# Minibinder variants against a HicB-like antitoxin

The target is a bacterial protein, the HicB-like antitoxin of toxin-antitoxin system domain-containing protein.

Target sequence: MKRIIQFHISKGDKYYTAEGVDLPVVTQGKTLDELAVNIQEAVDLHLEGENPADFDIAPNPSVLMNFELPQIHA

Starting binder sequence: SLVARQLHFAEAPEGVMRSQRRLLRGRASPELERLYARVKELAEAYARRAGDQALFEELMEAWEEANKLYNRELRRERARRAAQ

A model of the two together, with the target as the first chain:
């Protein structure tokens, strides 16, 4: 069972986008703070009232946002 | 590239919509199905006009609206089931 669920994060012009690695969840936000709120809500709702074991996820998992920054000294 | 990542994200909602419909037990409202159809239309339009940022913004707004309604409907469906 996974205790940490992962999202891949990308930034475009106006939006951060998030795609779940461990859940079929896709969401977005205009700031990282907004994105984190949206991710948490989507994960909570996705797992609420369902058996987390059906998704290979432990109860009350934490979320890891994987965001690779572009090359800084290019 | 940004456009390549946007093309990937434009395709991602379709698989998520299938999962969302499954969690709703096939009871998505007509309103939600209309929003899903609009998301698919915008995703297809962006695939034809990759790089059009205004179109990508429309897609993101439509997907946000669809998710908000889905969240409300899923909470309603779960409350209905718990009352049985």
């Amino acid at each position: 069972m996974k205790r940490i669920i992962q999202f891949h994060i990308s930034k475009g012009d106006k939006y951060y986008t998030a795609e779940g690695v461990d859940l079929p969840v896709v969401t977005q936000g205009k700031t990282l703070d907004e994105l984190a709120v949206n991710i948490q809500e989507a994960v909570d709702l996705h797992l609420e009232g369902e058996n987390p074991a059906d998704f290979d996820i432990a109860p009350n998992p934490s979320v890891l946002m994987n965001f690779e920054l572009p090359q800084i000294h290019a | 590239s940004l456009v390549a990542r946007q093309l990937h994200f434009a395709e991602a909602p379709e698989g998520v919509m299938r999962s969302q419909r499954r969690l709703l037990r096939g009871r998505a409202s007509p309103e939600l199905e209309r929003l899903y159809a609009r998301v698919k239309e915008l995703a297809e339009a962006y695939a034809r006009r990759a790089g059009d940022q205004a179109l990508f913004e429309e897609l993101m707004e439509a997907w946000e609206e669809a998710n908000k309604l889905y969240n409300r409907e899923l909470r309603r469906e779960r409350a209905r089931r718990a009352a049985q």

All structures and outcomes here are computed predictions, with no experiment to confirm them.

## p.Asn71Asp and p.Arg75Lys

With p.Asn71Asp and p.Arg75Lys in helix 3, the binder comes out far behind the starting design in the prediction, so the start remains the reference. There, binder Asn71 and Arg75 both lean on target Leu45, and Arg75 forms a salt bridge with target Glu41. The variant cannot be placed reliably. Aspartate may bring an unwelcome charge near Glu41, or lysine may replace arginine poorly.

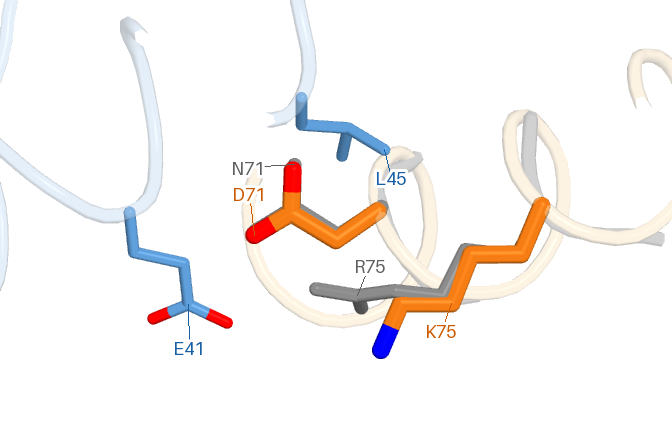
The p.Asn71Asp and p.Arg75Lys variant is overlaid on the reference pose, with old side chains gray, new ones orange, and target Glu41 and Leu45 blue. Each close-up shows one of several predicted models, with close polar atoms joined by dashes; only those that persist from model to model count as bonds in the text.

## p.Val16Thr

The helix 1 mutation p.Val16Thr underperforms the reference in silico and is dropped. Binder Val16 rests against target Pro24, Val25 and Val26, a nonpolar stretch where a loop enters a strand. Threonine has a similar shape but trades a methyl group for a hydroxyl, which probably suits this surface less well. The variant's position on the target is too uncertain to check this.

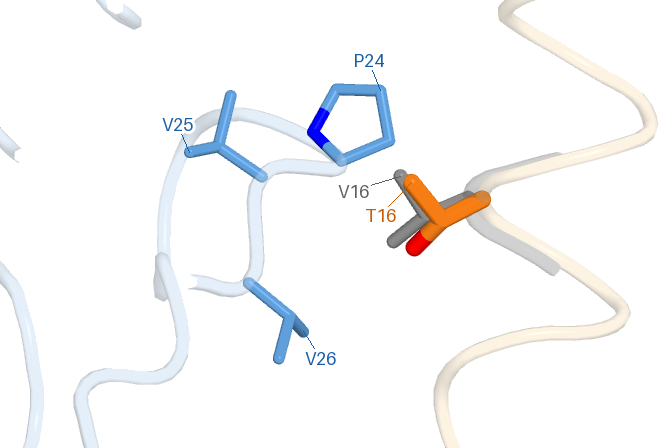
The p.Val16Thr variant is laid onto the reference pose beside target Pro24, Val25 and Val26.

## p.Trp63Asn and p.Asn71Trp

Combining p.Trp63Asn and p.Asn71Trp in helix 3 gives a far poorer predicted binder, and neither is kept. Binder Trp63 covers target Val26 and hydrogen-bonds to its backbone, while binder Asn71 touches target Leu45. No dependable arrangement emerges for the variant. Asparagine may be too small to do both of tryptophan's jobs, and a large ring at position 71 could crowd the target helix.

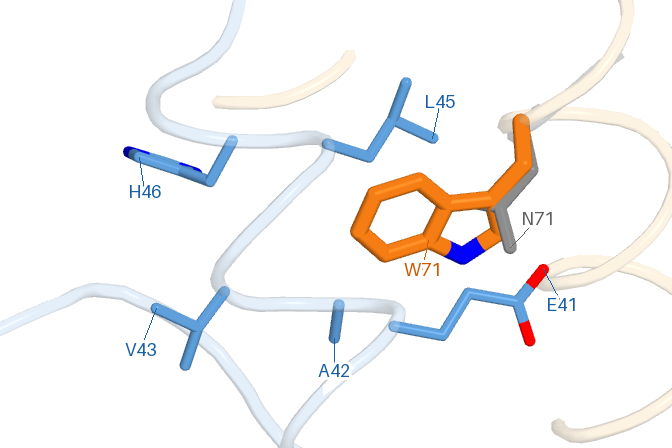
The p.Asn71Trp mutation is superimposed on the reference pose near target Glu41, Leu45 and His46.

## p.Glu61Asp

The helix 3 mutation p.Glu61Asp comes out ahead in the prediction, making this variant the reference. Binder Glu61 only grazes target Tyr15, whereas Asp61 hydrogen-bonds to it and forms a salt bridge with target Lys14. Binder Glu64 also gains a hydrogen bond to Tyr15, although binder Glu57 loses its salt bridge to Lys14. The shorter side chain seems to hold the same charge in a better place for this target loop.

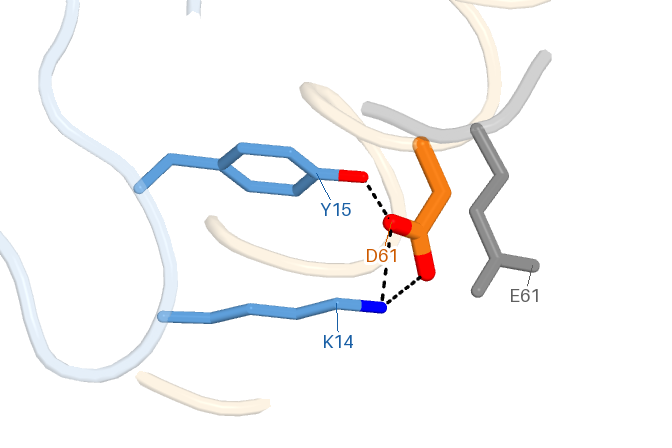
The p.Glu61Asp mutation is shown with target Lys14 and Tyr15.

## p.Leu74Met

A poorer predicted binder results from p.Leu74Met in helix 3, so leucine stays. Both side chains lie against target Leu45, but their neighbours' contacts change. Binder Arg75 loses its contact with Leu45, and binder Arg78 its hydrogen bond to that residue's backbone. These losses may outweigh the new contacts from binder Asn71 to target Glu41 and from binder Leu23 to target Gly49.

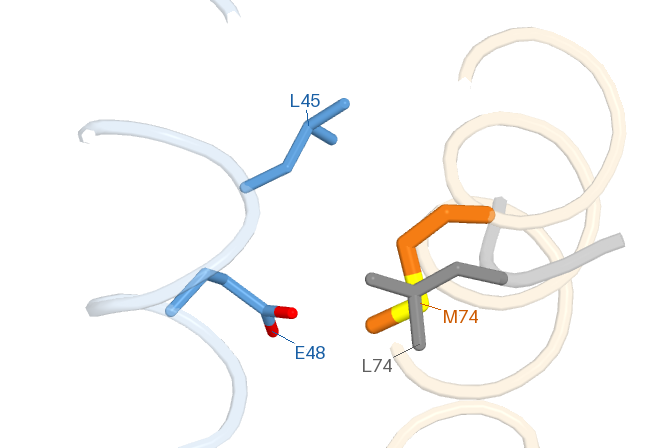
The p.Leu74Met mutation appears beside target Leu45 and Glu48.

## p.Pro13Leu

With p.Pro13Leu in helix 1, the variant outperforms the reference in silico by a wide margin and replaces it. Binder Pro13 has no lasting contact with the target, while Leu13 reaches target Val26. Leucine probably helps by burying more of this nonpolar strand residue, and removing proline may also steady the helix. Elsewhere, binder Glu57 gains a hydrogen bond to the backbone of target Asp13, and binder Asn67 loses its bond to the Val26 backbone.

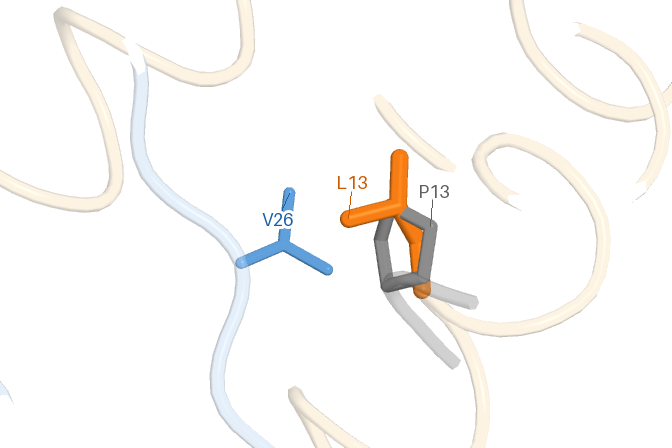
The p.Pro13Leu mutation is drawn with target Val26.

## p.Glu57Leu and p.Leu74Phe

Together, p.Glu57Leu and p.Leu74Phe in helix 3 fall far behind in the prediction and are discarded. In the reference, binder Glu57 hydrogen-bonds to the backbone of target Asp13 and Lys14, and binder Leu74 meets target Leu45. Leucine's side chain cannot supply those bonds, and phenylalanine may fit awkwardly beside Leu45. Without a trustworthy model of the variant complex, both explanations remain tentative.

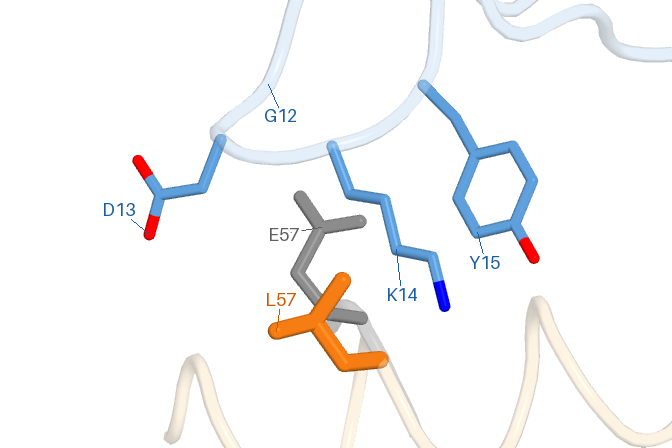
The p.Glu57Leu mutation is shown near target Gly12, Asp13, Lys14 and Tyr15.

## p.His8Tyr and p.Arg78Lys

The variant carrying p.His8Tyr in helix 1 and p.Arg78Lys in helix 3 greatly underperforms in silico, leaving the reference unchanged. Binder His8 hydrogen-bonds to target Glu19, which tyrosine hardly contacts. Binder Lys78 preserves arginine's salt bridge to target Glu50 and its bonds to the target backbone, adding another at His46. The lost Glu19 bond is therefore the likelier cause, though neither mutation is tested alone.

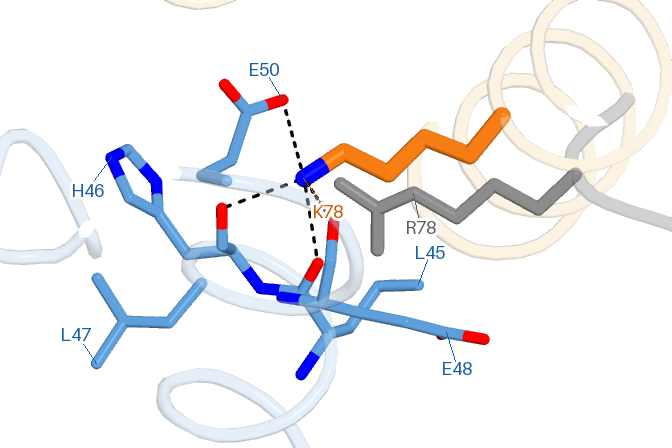
The p.Arg78Lys mutation appears with target Leu45, His46, Glu48 and Glu50.

## p.Glu64Asp and p.Arg75Ile

Introducing p.Glu64Asp and p.Arg75Ile into helix 3 makes a much poorer predicted binder, and the reference stands. Binder Glu64 touches and hydrogen-bonds to target Tyr15, despite lying near the like charge of target Glu34. Binder Arg75 pairs with target Glu41 and rests on target Leu45. The variant has no convincing placement. Isoleucine cannot form the salt bridge, and aspartate may fall short of Tyr15.

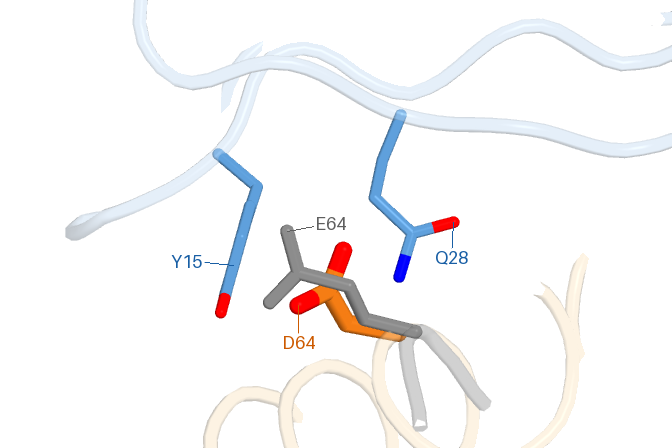
The p.Glu64Asp mutation is drawn beside target Tyr15 and Gln28.

## p.Asp61Tyr

In the prediction, p.Asp61Tyr in helix 3 comes out far behind, so aspartate is retained. Binder Tyr61 gives up the salt bridge to target Lys14 and the hydrogen bond to target Tyr15, which it merely brushes. Binder Glu57 also lets go of target Asp13, and some helix 1 contacts shift. With both glutamate and tyrosine trailing aspartate, position 61 appears to favor a short acidic side chain.

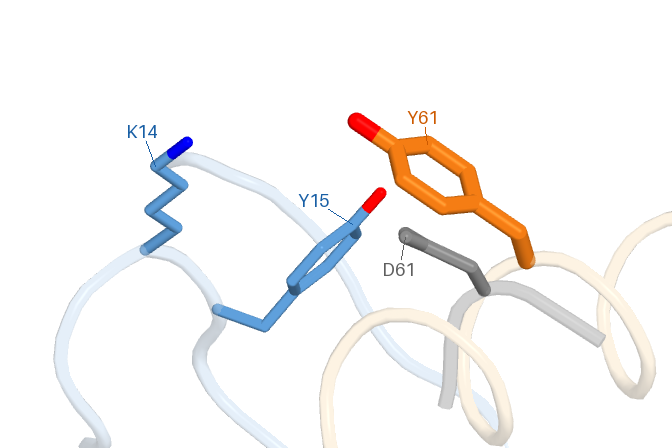
The p.Asp61Tyr mutation is shown with target Lys14 and Tyr15.

## p.Leu74Arg and p.Arg78Leu

Exchanging residues in helix 3 through p.Leu74Arg and p.Arg78Leu yields a better predicted binder, which becomes the reference. Binder Arg74 keeps leucine's contact with target Leu45 and takes over the polar work of Arg78: hydrogen bonds to the backbone of target Leu45 and Glu48, and a salt bridge with target Glu50. Binder Leu78 still lies against Glu48, and binder Arg75 gains packing against target Glu41.

Arginine may serve better from position 74, where its nonpolar stem can cover Leu45 while its charged tip engages the end of the target helix. The gain belongs to the pair, however.

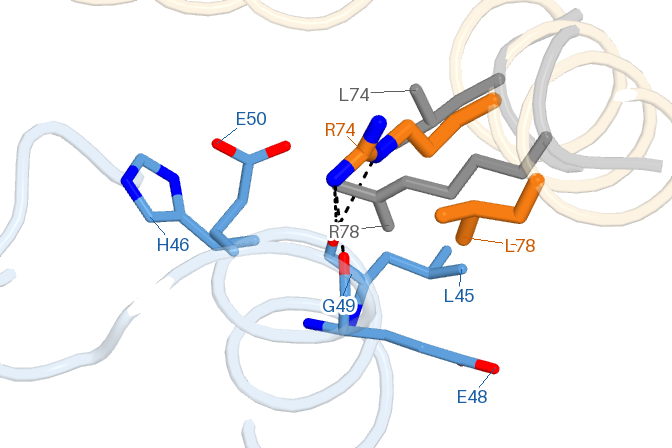
The p.Leu74Arg and p.Arg78Leu mutations appear with target Leu45, Glu48 and Glu50.

## p.Arg25Glu

The charge reversal p.Arg25Glu, in a binder loop, finishes about level with the reference in the prediction and is not adopted. Binder Arg25 forms a salt bridge with target Glu50, whereas glutamate makes no persistent target contact. The bridge seems to contribute little, perhaps because binder Arg74 also pairs with Glu50.

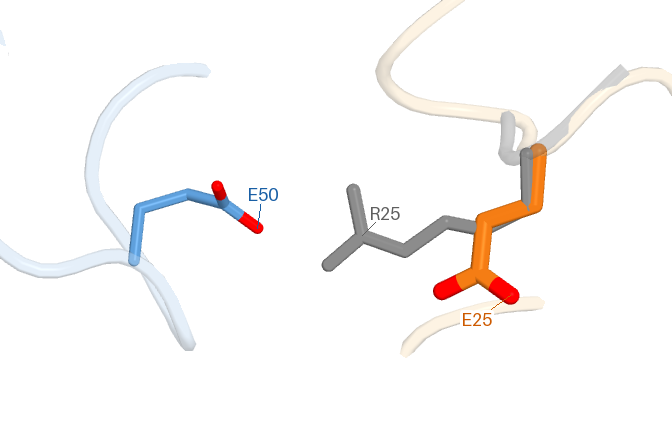
The p.Arg25Glu mutation is drawn with target Glu50.

## p.Phe9Val and p.Gly15Glu

The helix 1 pair p.Phe9Val and p.Gly15Glu outperforms the reference in silico, and both are carried forward. Binder Val9 keeps phenylalanine's contacts with target Thr17 and Glu19, leaves target Ser10 and Ala18, and picks up target Val26. Binder Glu15 settles against target Pro24, which glycine scarcely reaches. Target Glu19 also gains a salt bridge with binder Arg5 and packing from binder His8. A smaller residue at position 9 may seat the helix better, but the added side chain at position 15 could matter as much.

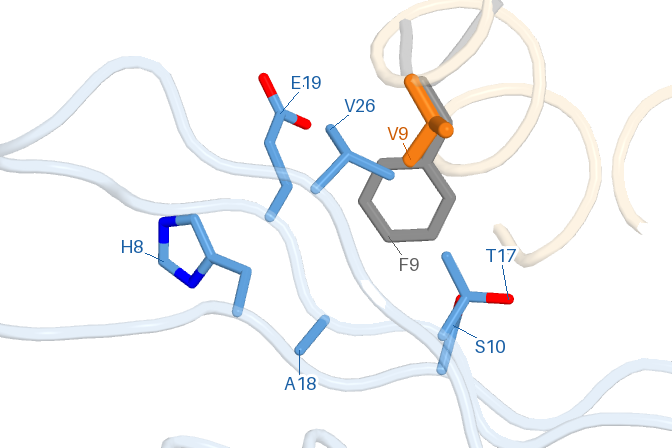
The p.Phe9Val mutation is shown among target Ser10, Thr17, Ala18, Glu19 and Val26.

## p.Leu23Ser and p.Leu78Phe

With p.Leu23Ser in helix 1 and p.Leu78Phe in helix 3, the variant comes out behind in the prediction and is set aside. Binder Leu23 sits against target His46 and Glu50, contacts that the small, polar serine does not maintain. Binder Phe78 still touches target Glu48 and extends to target Gly49, but binder Arg81 loses its hydrogen bond to the Gly49 backbone. Either loss could account for the result.

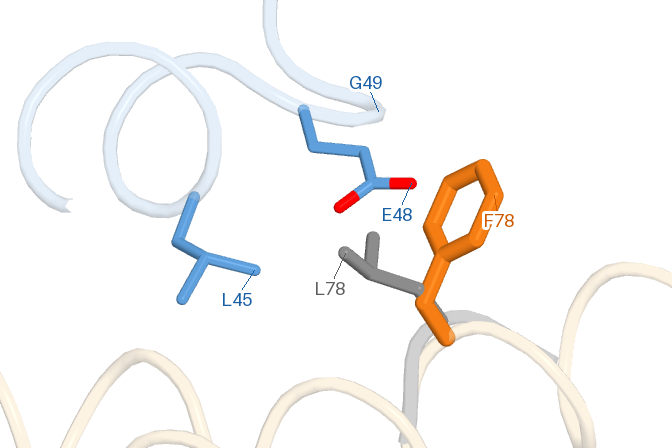
The p.Leu78Phe mutation appears beside target Leu45, Glu48 and Gly49.

## p.Ser19Met and p.Arg81His

Predicted binding is essentially unchanged by p.Ser19Met in helix 1 with p.Arg81His in helix 3, so the reference stays. Binder Met19 retains serine's contact with target Pro24 and also reaches target His46 and Phe55. Binder His81 loses arginine's hydrogen bond to the target Gly49 backbone and its salt bridge with target Glu50. The bridge from binder Arg5 to target Glu19 disappears too. Gains and losses may cancel, or neither may matter much.

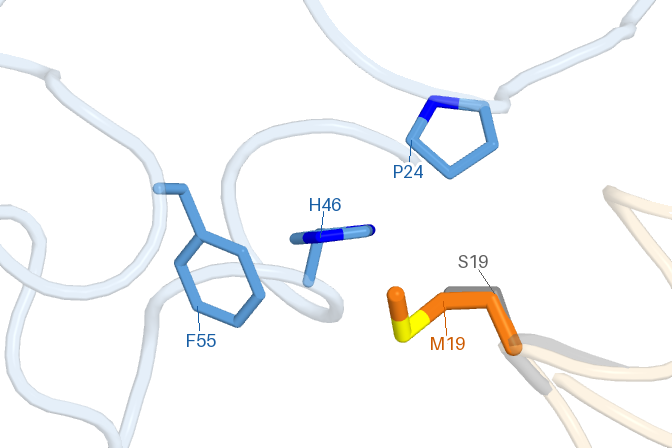
The p.Ser19Met mutation is drawn with target Pro24, His46 and Phe55.

## p.Val9Trp and p.Glu15Asn

The helix 1 mutations p.Val9Trp and p.Glu15Asn together underperform in silico and are not kept. Binder Trp9 still meets target Thr17 and Val26 but loses target Glu19, whose salt bridge with binder Arg5 also breaks. Binder Asn15 only skims target Pro24, where glutamate rested. This fits a preference for a compact residue at position 9, a longer one at position 15, or both.

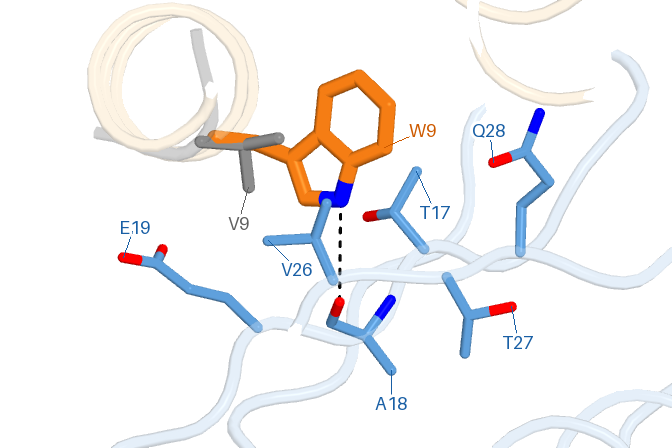
The p.Val9Trp mutation is shown near target Thr17, Glu19, Val26 and Gln28.

## The resulting design

The best design overall carries p.Phe9Val, p.Pro13Leu, p.Gly15Glu, p.Glu61Asp, p.Leu74Arg and p.Arg78Leu. It is a far better predicted binder than the start, and its interface is modelled with confidence.

Final binder sequence: SLVARQLHVAEALEEVMRSQRRLLRGRASPELERLYARVKELAEAYARRAGDQALFEELMDAWEEANKLYNRERRRELARRAAQ

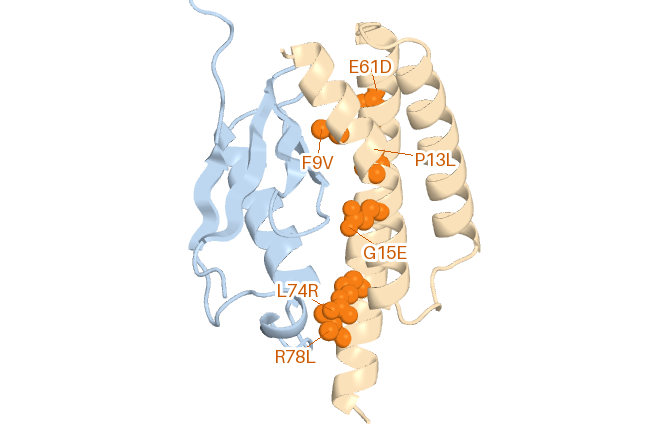
The whole final complex shows the target in pale blue and the binder in pale orange, with side chains that differ from the start as orange spheres.

## What the predictions favor for this target

Around target Pro24, Val25 and Val26, the predictions favor nonpolar side chains: binder Leu13 and Val16, each supported by a single mutation, and probably Trp63, which also bonds to the target backbone. Compact Val9 works well alongside Glu15, with binder Arg5 and His8 engaging target Glu19.

At the target loop from Asp13 to Tyr15, they favor well-placed polar groups, above all the short, acidic binder Asp61, flanked by Glu57 and Glu64. Along target Glu41 to Glu50, they favor arginines at binder positions 74 and 75, which combine packing with positive charge, and leucines at 23 and 78. The salt bridge from binder Arg25 appears dispensable.

In the binder, the predictions argue against proline at 13, threonine at 16, glutamate or tyrosine at 61, and methionine at 74. Replacing His8, Leu23, Glu57, Trp63, Glu64, Asn71 or Arg75 also looks risky, as do large aromatic rings at 9, 74 and 78, although that evidence comes only from paired mutations.